# Reshaping an antibody interface on IagB

The target was the type III secretion system invasion protein IagB: MKRLLLLWLLLSQGALANCWDSAGHRYHVDPYLLFAIAKVESGMNPHAVGWNRDGTRDVGLMQINSIHFPELQRAGIDEARLMSEPCTSIRVGASILSGMINVYGNNWEAVGAYNAGLKKENYPQRMVYARKVWQTYQHIKTRPAY

The starting binder was an antibody Fv: VH: QVQLQESGPGLVKPSETLSLTCTVSGFSISGYNLHWVRQAPGKGLEWLGVIDGLRRIIYNTPFTSRLTISVDTSKNQFSLKLSSVTAADTAVYYCARIGLVDNPHWGQGTLVTVSS VL: EIVLTQSPDFQSVTPKEKVTITCRASQSIFEFLHWYQQKPDQSPKLLIKHASELVSGIPSRFSGSGSGTDFTLTINSLEAEDAATYYCQQGLSSPLTFGQGTKLEIK

A model of the two together, with the target as the first chain:
């Protein structure tokens, strides 16, 4: 039982590794950037749930905000899938980041907008978040897989 | 081995369209952010715009009505067209690959003179 | 738009002296500022990225400091080959902007 569970977890982590590259290719974003976002958002915990002051919640590996849930449900993606399918969380997170890039360009403000949204007054919050992701991204890039 | 090279006419008449091509080697343009930057003689650097492999484009605001940036992935090239040029558009034009954290790669630059 | 203002516009300096160039951003850009060197008829060359990270292959006499709105490029013990124009640049948000440049000449 324990060895089968460990094998299942290892296979799931292997599939997760491919999902970073797949999502990055699909949405034309750096896979290491998506990985850095996941580390900042959930600490790589696919079951993370956070509650926000505005009554929304952030769910899963990429901390997908509940404001996206109506659109996701129309596409067949419910909250349970965001938590049980880390690759779905990665792909949805990449899609959200791509939407921010459409507004801000492919720059650090778009990364900030992943967390702090598009409101003009949230520029300081976008900057704070972008810096966190940037610092994490530097650590990832200085420790390559090989 | 990453290289970018600008090409196109060095002389353009006023009111016509300036057209440049950047040919890249050592990487696929579909994976990167590709920029145009210019520098008028004796002046500073001016960013014109950026395009990525999904053809997401941001133009610098003064140029939005005159500037077109496009990509040809099959030729590993991206291009700039600037319409209705005047003497103020005389500059060295650079193409560049500028990412979030990776070191930038610049072309050599090409001088375009707008003159009768 | 994030405006970058450099100081001074021009400086004539003696070899082996310390040179300081400043860049001020119109709003906070944290560490997202870069320094370029440009010699006549050449494309810009990156010296310092993210305010203080020296680019591989750049001499250690170059250093950068600052965060937020105030940034400094320092050349310790200037050499003749450092005669050039220096630009700060931000890539945090569109439009990508440059400072107006600082021209260094050797006395």
């Amino acid at each position: 039982m324990k060895r089968l569970l460990l094998l299942w977890l290892l296979l799931s982590q292997g599939a997760l590794a491919n999902c970073w590259d797949s999502a990055g290719h699909r949405y034309h974003v750096d896979p290491y950037l998506l990985f850095a976002i996941a580390k900042v958002e959930s600490g790589m915990n696919p079951h993370a749930v956070g509650w926000n002051r505005d009554g929304t919640r952030d769910v899963g590996l990429m901390q997908i905000n509940s404001i996206h849930f109506p659109e996701l449900q129309r596409a067949g993606i419910d909250e349970a899938r965001l938590m049980s399918e880390p690759c779905t969380s990665i792909r949805v997170g990449a899609s959200i980041l791509s939407g921010m890039i459409n507004v801000y360009g492919n720059n650090w403000e778009a990364v900030g907008a992943y967390n702090a949204g598009l409101k003009k007054e949230n520029y300081p919050q976008r900057m704070v978040y972008a810096r966190k992701v940037w610092q994490t991204y530097q650590h990832i890039k200085t420790r390559p897989a090989y | 081995q990453v290289q970018l090279q600008e090409s196109g006419p060095g002389l353009v008449k006023p009111s016509e369209t300036l057209s440049l091509t950047c040919t890249v080697s050592g990487f696929s343009i579909s994976g990167y952010n590709l920029h145009w930057v210019r520098q008028a003689p004796g002046k500073g650097l001016e960013w014109l715009g950026v395009i990525d492999g999904l053809r997401r484009i941001i133009y610098n605001t003064p140029f939005t009505s005159r500037l077109t940036i496009s990509v040809d992935t099959s030729k590993n090239q991206f291009s700039l067209k600037l319409s209705s040029v005047t003497a103020a558009d005389t500059a060295v034009y650079y193409c560049a690959r500028i990412g979030l954290v990776d070191n930038p790669h610049w072309g050599q630059g090409t001088l375009v003179t707008v003159s009768s | 738009e994030i405006v970058l203002t450099q100081s001074p516009d021009f400086q004539s300096v003696t070899p082996k002296e310390k040179v300081t160039i400043t860049c001020r951003a119109s709003q906070s850009i944290f560490e997202f500022l870069h320094w370029y060197q440009q010699k006549p008829d050449q494309s810009p060359k990156l010296l310092i990225k993210h305010a203080s990270e020296l680019v591989s292959g750049i001499p250690s006499r170059f250093s950068g400091s600052g965060s937020g709105t105030d940034f400094t490029l320092t050349i310790n013990s200037l050499e003749a080959e450092d005669a050039a124009t220096y630009y700060c640049q931000q890539g945090l948000s569109s439009p990508l902007t440059f400072g107006q440049g600082t021209k260094l000449e050797i006395k």

The starting site included the target's loop around Asn106 and Asn107, the adjoining Trp108, a helix spanning Tyr123 to Lys141, and a patch near His28. Binder residues carry the prefix H: (heavy) or L: (light), target residues have none, and numbering is sequential along each chain. All structures and outcomes came from a predictive model and were never checked by experiment. Each candidate was built on, and compared with, the best design so far, called the template.

## CDR-H3 and neighboring loops

The first candidate combined H:G31R, H:Y32R and H:V101L. The glycine had grazed His28, the tyrosine had no lasting contact, and the valine had rested against Tyr137. The result was about level by the score, so the template stayed. H:Leu101 reached Asp30, Leu33 and Trp108 as well as Tyr137, and H:Arg31 hydrogen-bonded to the Arg26 backbone. Contacts lost by H:Asn33 and H:Leu54 may have offset these gains.

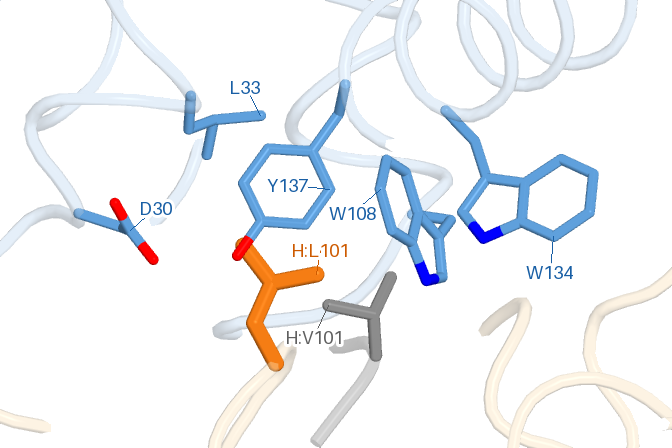
H:V101L is shown near Asp30, Leu33, Trp108 and Tyr137, with the old side chain gray, the new one orange and target residues blue. Dashes in these pictures mark polar contacts in a single prediction; only those that persist from model to model count as bonds in the text.

Next came H:Y32R, H:L100I and L:G91D. The tyrosine had been unengaged, the leucine had lain against Asn107 and Trp108, and the glycine had only brushed that pair. The modelled interface improved, and all three swaps entered the template. H:Ile100 kept the packing, H:Arg32 found no steady partner, and a backbone hydrogen bond to Trp108 now came from L:Asp91 instead of heavy position 100. L:Glu53 also gained a salt bridge to Lys141. No single swap could be credited.

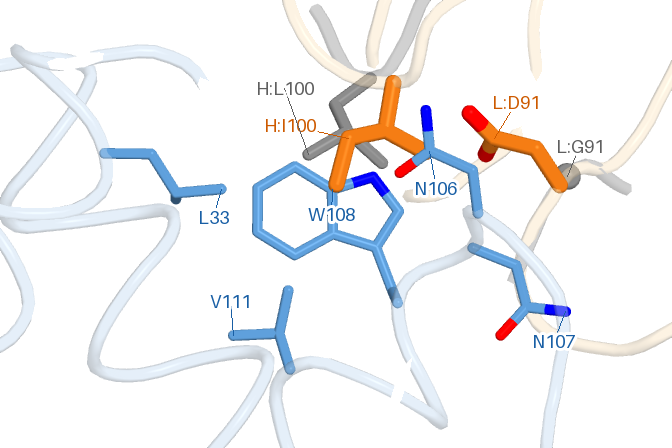
H:L100I and L:G91D are shown beside Asn106, Asn107 and Trp108.

H:V101I and L:F30Y replaced a valine that now touched Asp30, Trp108 and Tyr137, and a phenylalanine lying against Met127 and Arg131. This candidate underperformed in silico and was dropped. Isoleucine reached nothing new, while tyrosine kept Met127 but lost Arg131, a possible source of the decline.

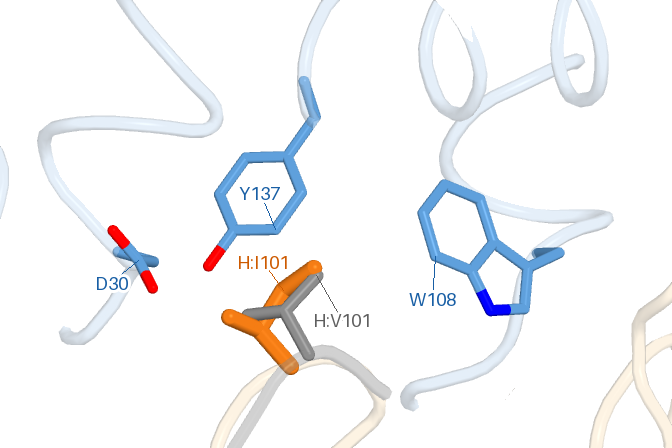
H:V101I is shown with Asp30, Trp108 and Tyr137.

H:V101L alone then replaced that same valine beside Asp30, Trp108 and Tyr137. The calculation favored it, and it became the template. Leucine added Leu33 to those contacts, and H:Ile100 gained a backbone hydrogen bond to Asn106. Leucine branches farther from the backbone than valine or isoleucine, which probably let it reach deeper into this largely hydrophobic patch. Its earlier companions or background may have masked the benefit.

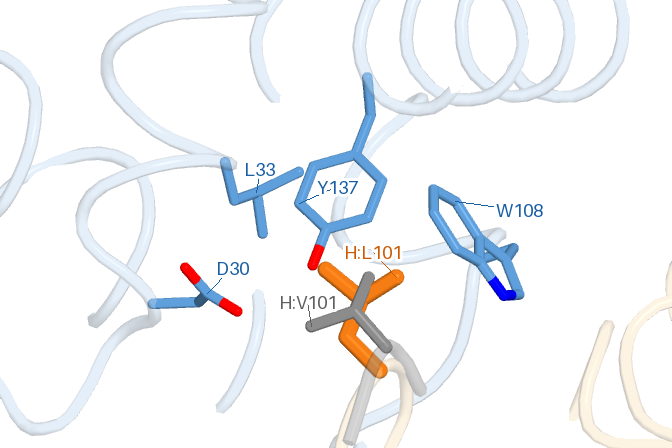
H:V101L is shown among Asp30, Leu33, Trp108 and Tyr137.

## The light chain along the target helix

Another candidate carried H:N33H, L:F30K and L:S93H. The asparagine had touched Asn106, the phenylalanine had covered Met127 and Arg131, and the serine had hydrogen-bonded to Glu109. By the model, it was less likely to bind. The histidines added hydrogen bonds to the His28 backbone and Tyr123, respectively, but H:Ile100 lost Asn106. Lysine kept the ring's partners, although its positive charge beside Arg131 may have been costly.

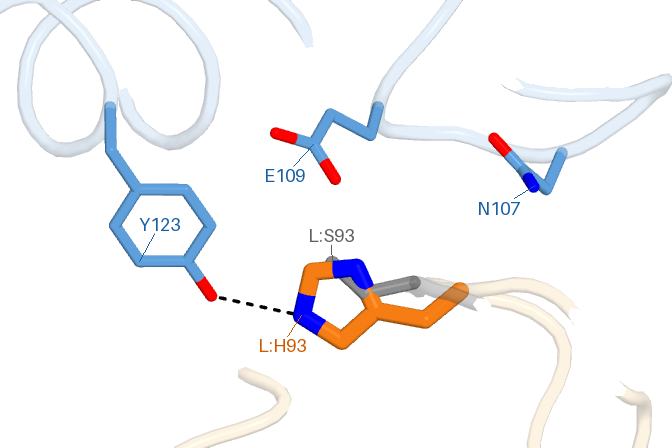
L:S93H is shown with Asn107, Glu109 and Tyr123.

H:G31T, L:E31Y and L:S93N altered the glycine near His28, a glutamate that paired with Arg131 and touched Trp134, and the serine bonded to Glu109. The candidate was far inferior by the score. The model could not place it reliably, so its contacts were unknown. Removing the salt bridge was one plausible cause.

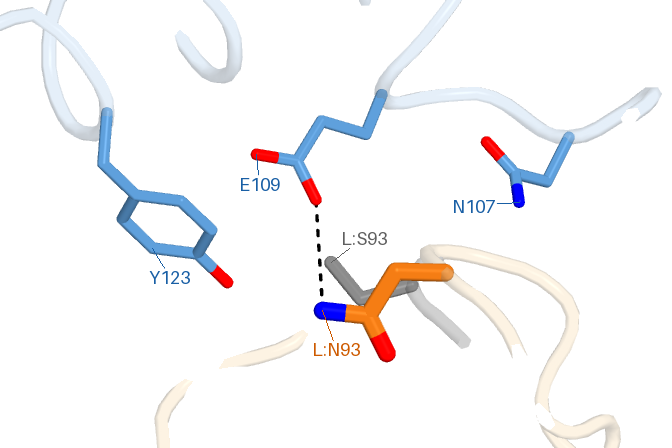
L:S93N is shown near Asn107, Glu109 and Tyr123.

L:F30H changed only the ring against Met127 and Arg131. The modelled interface deteriorated. Histidine retained both partners, while H:Ile100 again lost Asn106. A smaller, more polar ring probably made a poorer match for methionine and the hydrocarbon stem of arginine.

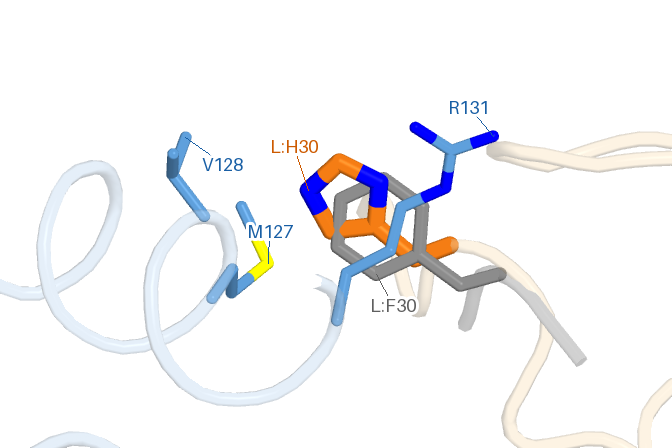
L:F30H is shown beside Met127, Val128 and Arg131.

L:H50R replaced a histidine that both leaned on Trp134 and hydrogen-bonded to it. The calculation strongly disfavored this swap. Arginine still touched Trp134 but lacked the hydrogen bond, and the backbone bonds from L:Asp91 to Trp108 and H:Ile100 to Asn106 disappeared. The long, charged side chain may have unsettled the center of the interface.

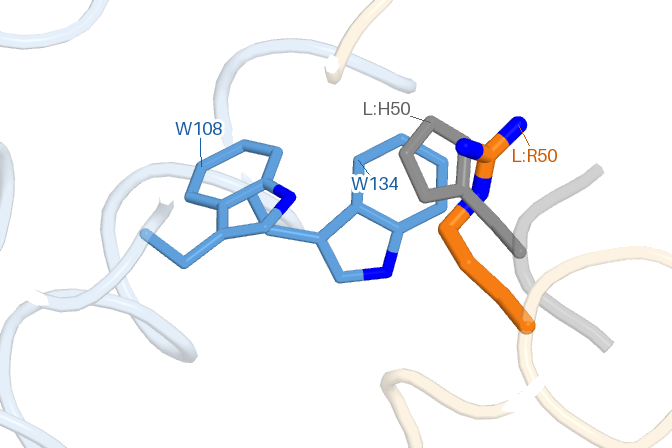
L:H50R is shown with Trp108 and Trp134.

## Around the Asn106 loop

With the template unchanged, H:I100V shortened a residue nestled against Asn106, Asn107 and Trp108. It underperformed by a wide margin in silico. Valine preserved the backbone hydrogen bond but lost the packing against Asn106, suggesting that a single extra carbon mattered for filling this space.

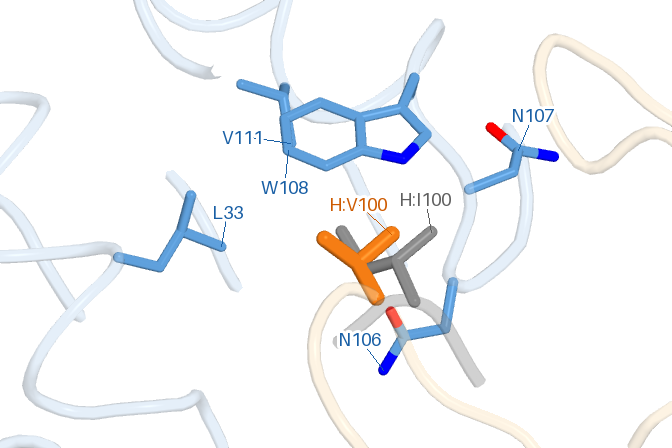
H:I100V is shown among Leu33, Asn106, Asn107, Trp108 and Val111.

L:F30L and L:S94N exchanged the ring on Met127 and Arg131 and a serine hydrogen-bonded to Asn107 and the Tyr104 backbone. The pair proved inferior by the score. Both replacements kept those contacts, so the local picture explained little, though H:Ile100 once more lost Asn106.

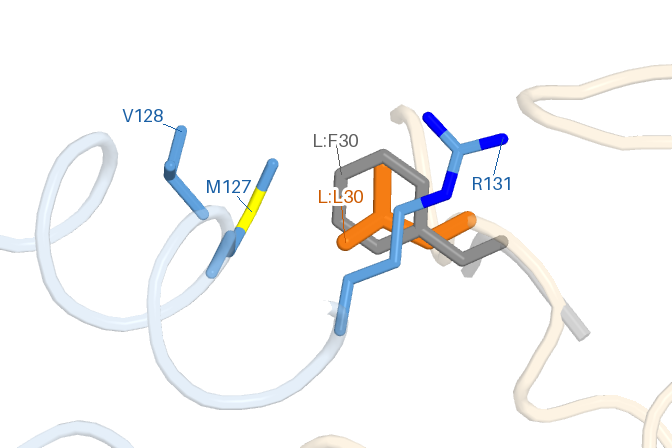
L:F30L is shown with Met127, Val128 and Arg131.

H:I98L, H:D102G and L:D91S followed. H:Ile98 had lacked a steady partner, H:Asp102 had sat near the like-charged Asp30, and L:Asp91 had shared a backbone bond with Trp108. The modelled interface deteriorated sharply. Serine kept that bond and leucine grazed Asn106, while glycine made no lasting contact and H:Ile100 lost its hydrogen bond. Any relief of charge repulsion was apparently outweighed, perhaps because glycine loosened CDR-H3.

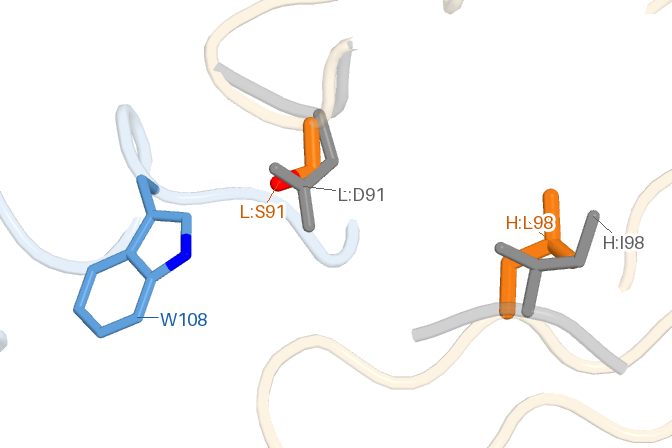
L:D91S and H:I98L are shown with Trp108.

## CDR-H2 and the interface rim

H:D52Q and H:L54S changed an aspartate that only skimmed Ile101 and Asn102 and a leucine that no longer held any contact. This candidate outperformed the template in silico and replaced it. H:Gln52 lay against Asn102 and Gly105 and hydrogen-bonded to both backbones, while H:Ser54 stayed free. H:Ser30 and H:Arg32 also engaged His28. Glutamine's longer reach and hydrogen-donating amide offered a likely explanation, though neither swap was tested alone.

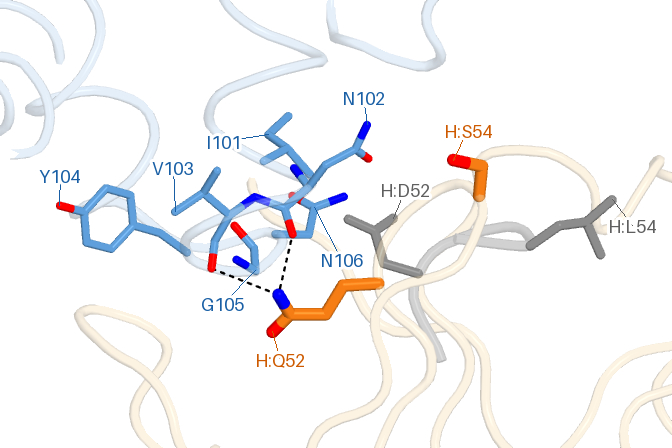
H:D52Q and H:L54S are shown along the target stretch from Ile101 to Asn106.

H:R56Q replaced an arginine that touched Val103 and hydrogen-bonded to its backbone. The calculation was essentially indifferent, and the template was retained. Glutamine merely brushed Asn102 and Val103, implying that the arginine's contacts had offered little net benefit.

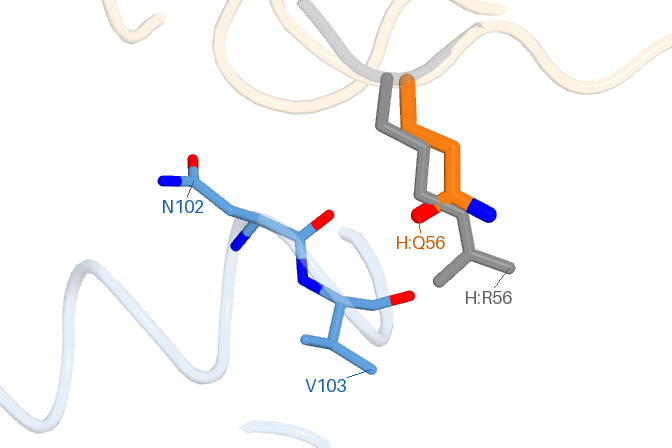
H:R56Q is shown beside Asn102 and Val103.

H:S54D, H:I98L and L:S93Y altered the free serine, an isoleucine now grazing Asn106, and the serine bonded to Glu109. By the model, this candidate was much less likely to bind. No dependable arrangement emerged, leaving the cause open, although tyrosine may have been too bulky beside Glu109.

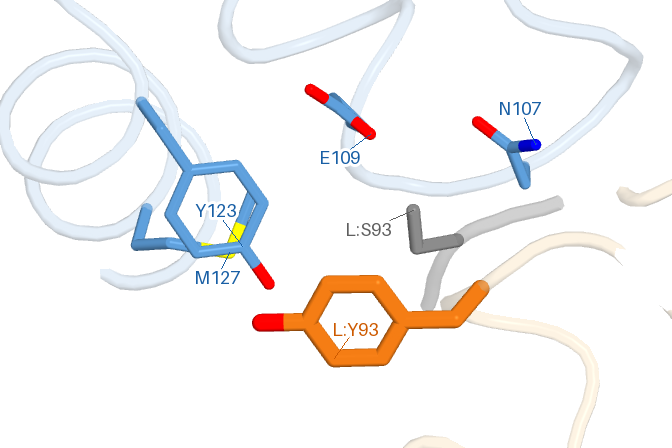
L:S93Y is shown near Asn107, Glu109, Tyr123 and Met127, with the variant laid onto the template's pose.

## The whole interface

The best design was the template established by H:D52Q and H:L54S: VH: QVQLQESGPGLVKPSETLSLTCTVSGFSISGRNLHWVRQAPGKGLEWLGVIQGSRRIIYNTPFTSRLTISVDTSKNQFSLKLSSVTAADTAVYYCARIGILDNPHWGQGTLVTVSS VL: EIVLTQSPDFQSVTPKEKVTITCRASQSIFEFLHWYQQKPDQSPKLLIKHASELVSGIPSRFSGSGSGTDFTLTINSLEAEDAATYYCQQDLSSPLTFGQGTKLEIK

It also carried H:Y32R, H:L100I, H:V101L and L:G91D, and was far superior to the start by the score, with a confidently predicted interface.

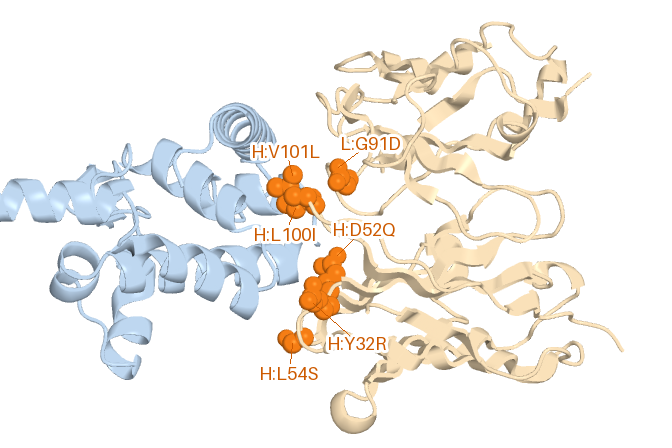
The final complex is shown with the target pale blue, the binder pale orange and side chains that differ from the start as orange spheres.

The predictions favored closely fitted hydrophobic side chains around Trp108, with H:Ile100 against the Asn106 loop and H:Leu101 reaching Leu33. Along the helix, they favored L:Phe30 on Met127 and Arg131, and the compact L:His50 on Trp134. Support came only from combined swaps for an amide at H:Gln52, an acid at L:Glu31 facing Arg131, L:Asp91 beside Trp108, and the small, polar L:Ser93 beside Glu109.

The calculation argued against shortening H:Ile100, putting arginine in place of L:His50, or replacing L:Phe30, and less directly against enlarging L:Ser93 or turning H:Asp102 into glycine. Preserving the central fit appeared to matter more than simply adding hydrogen bonds at the rim.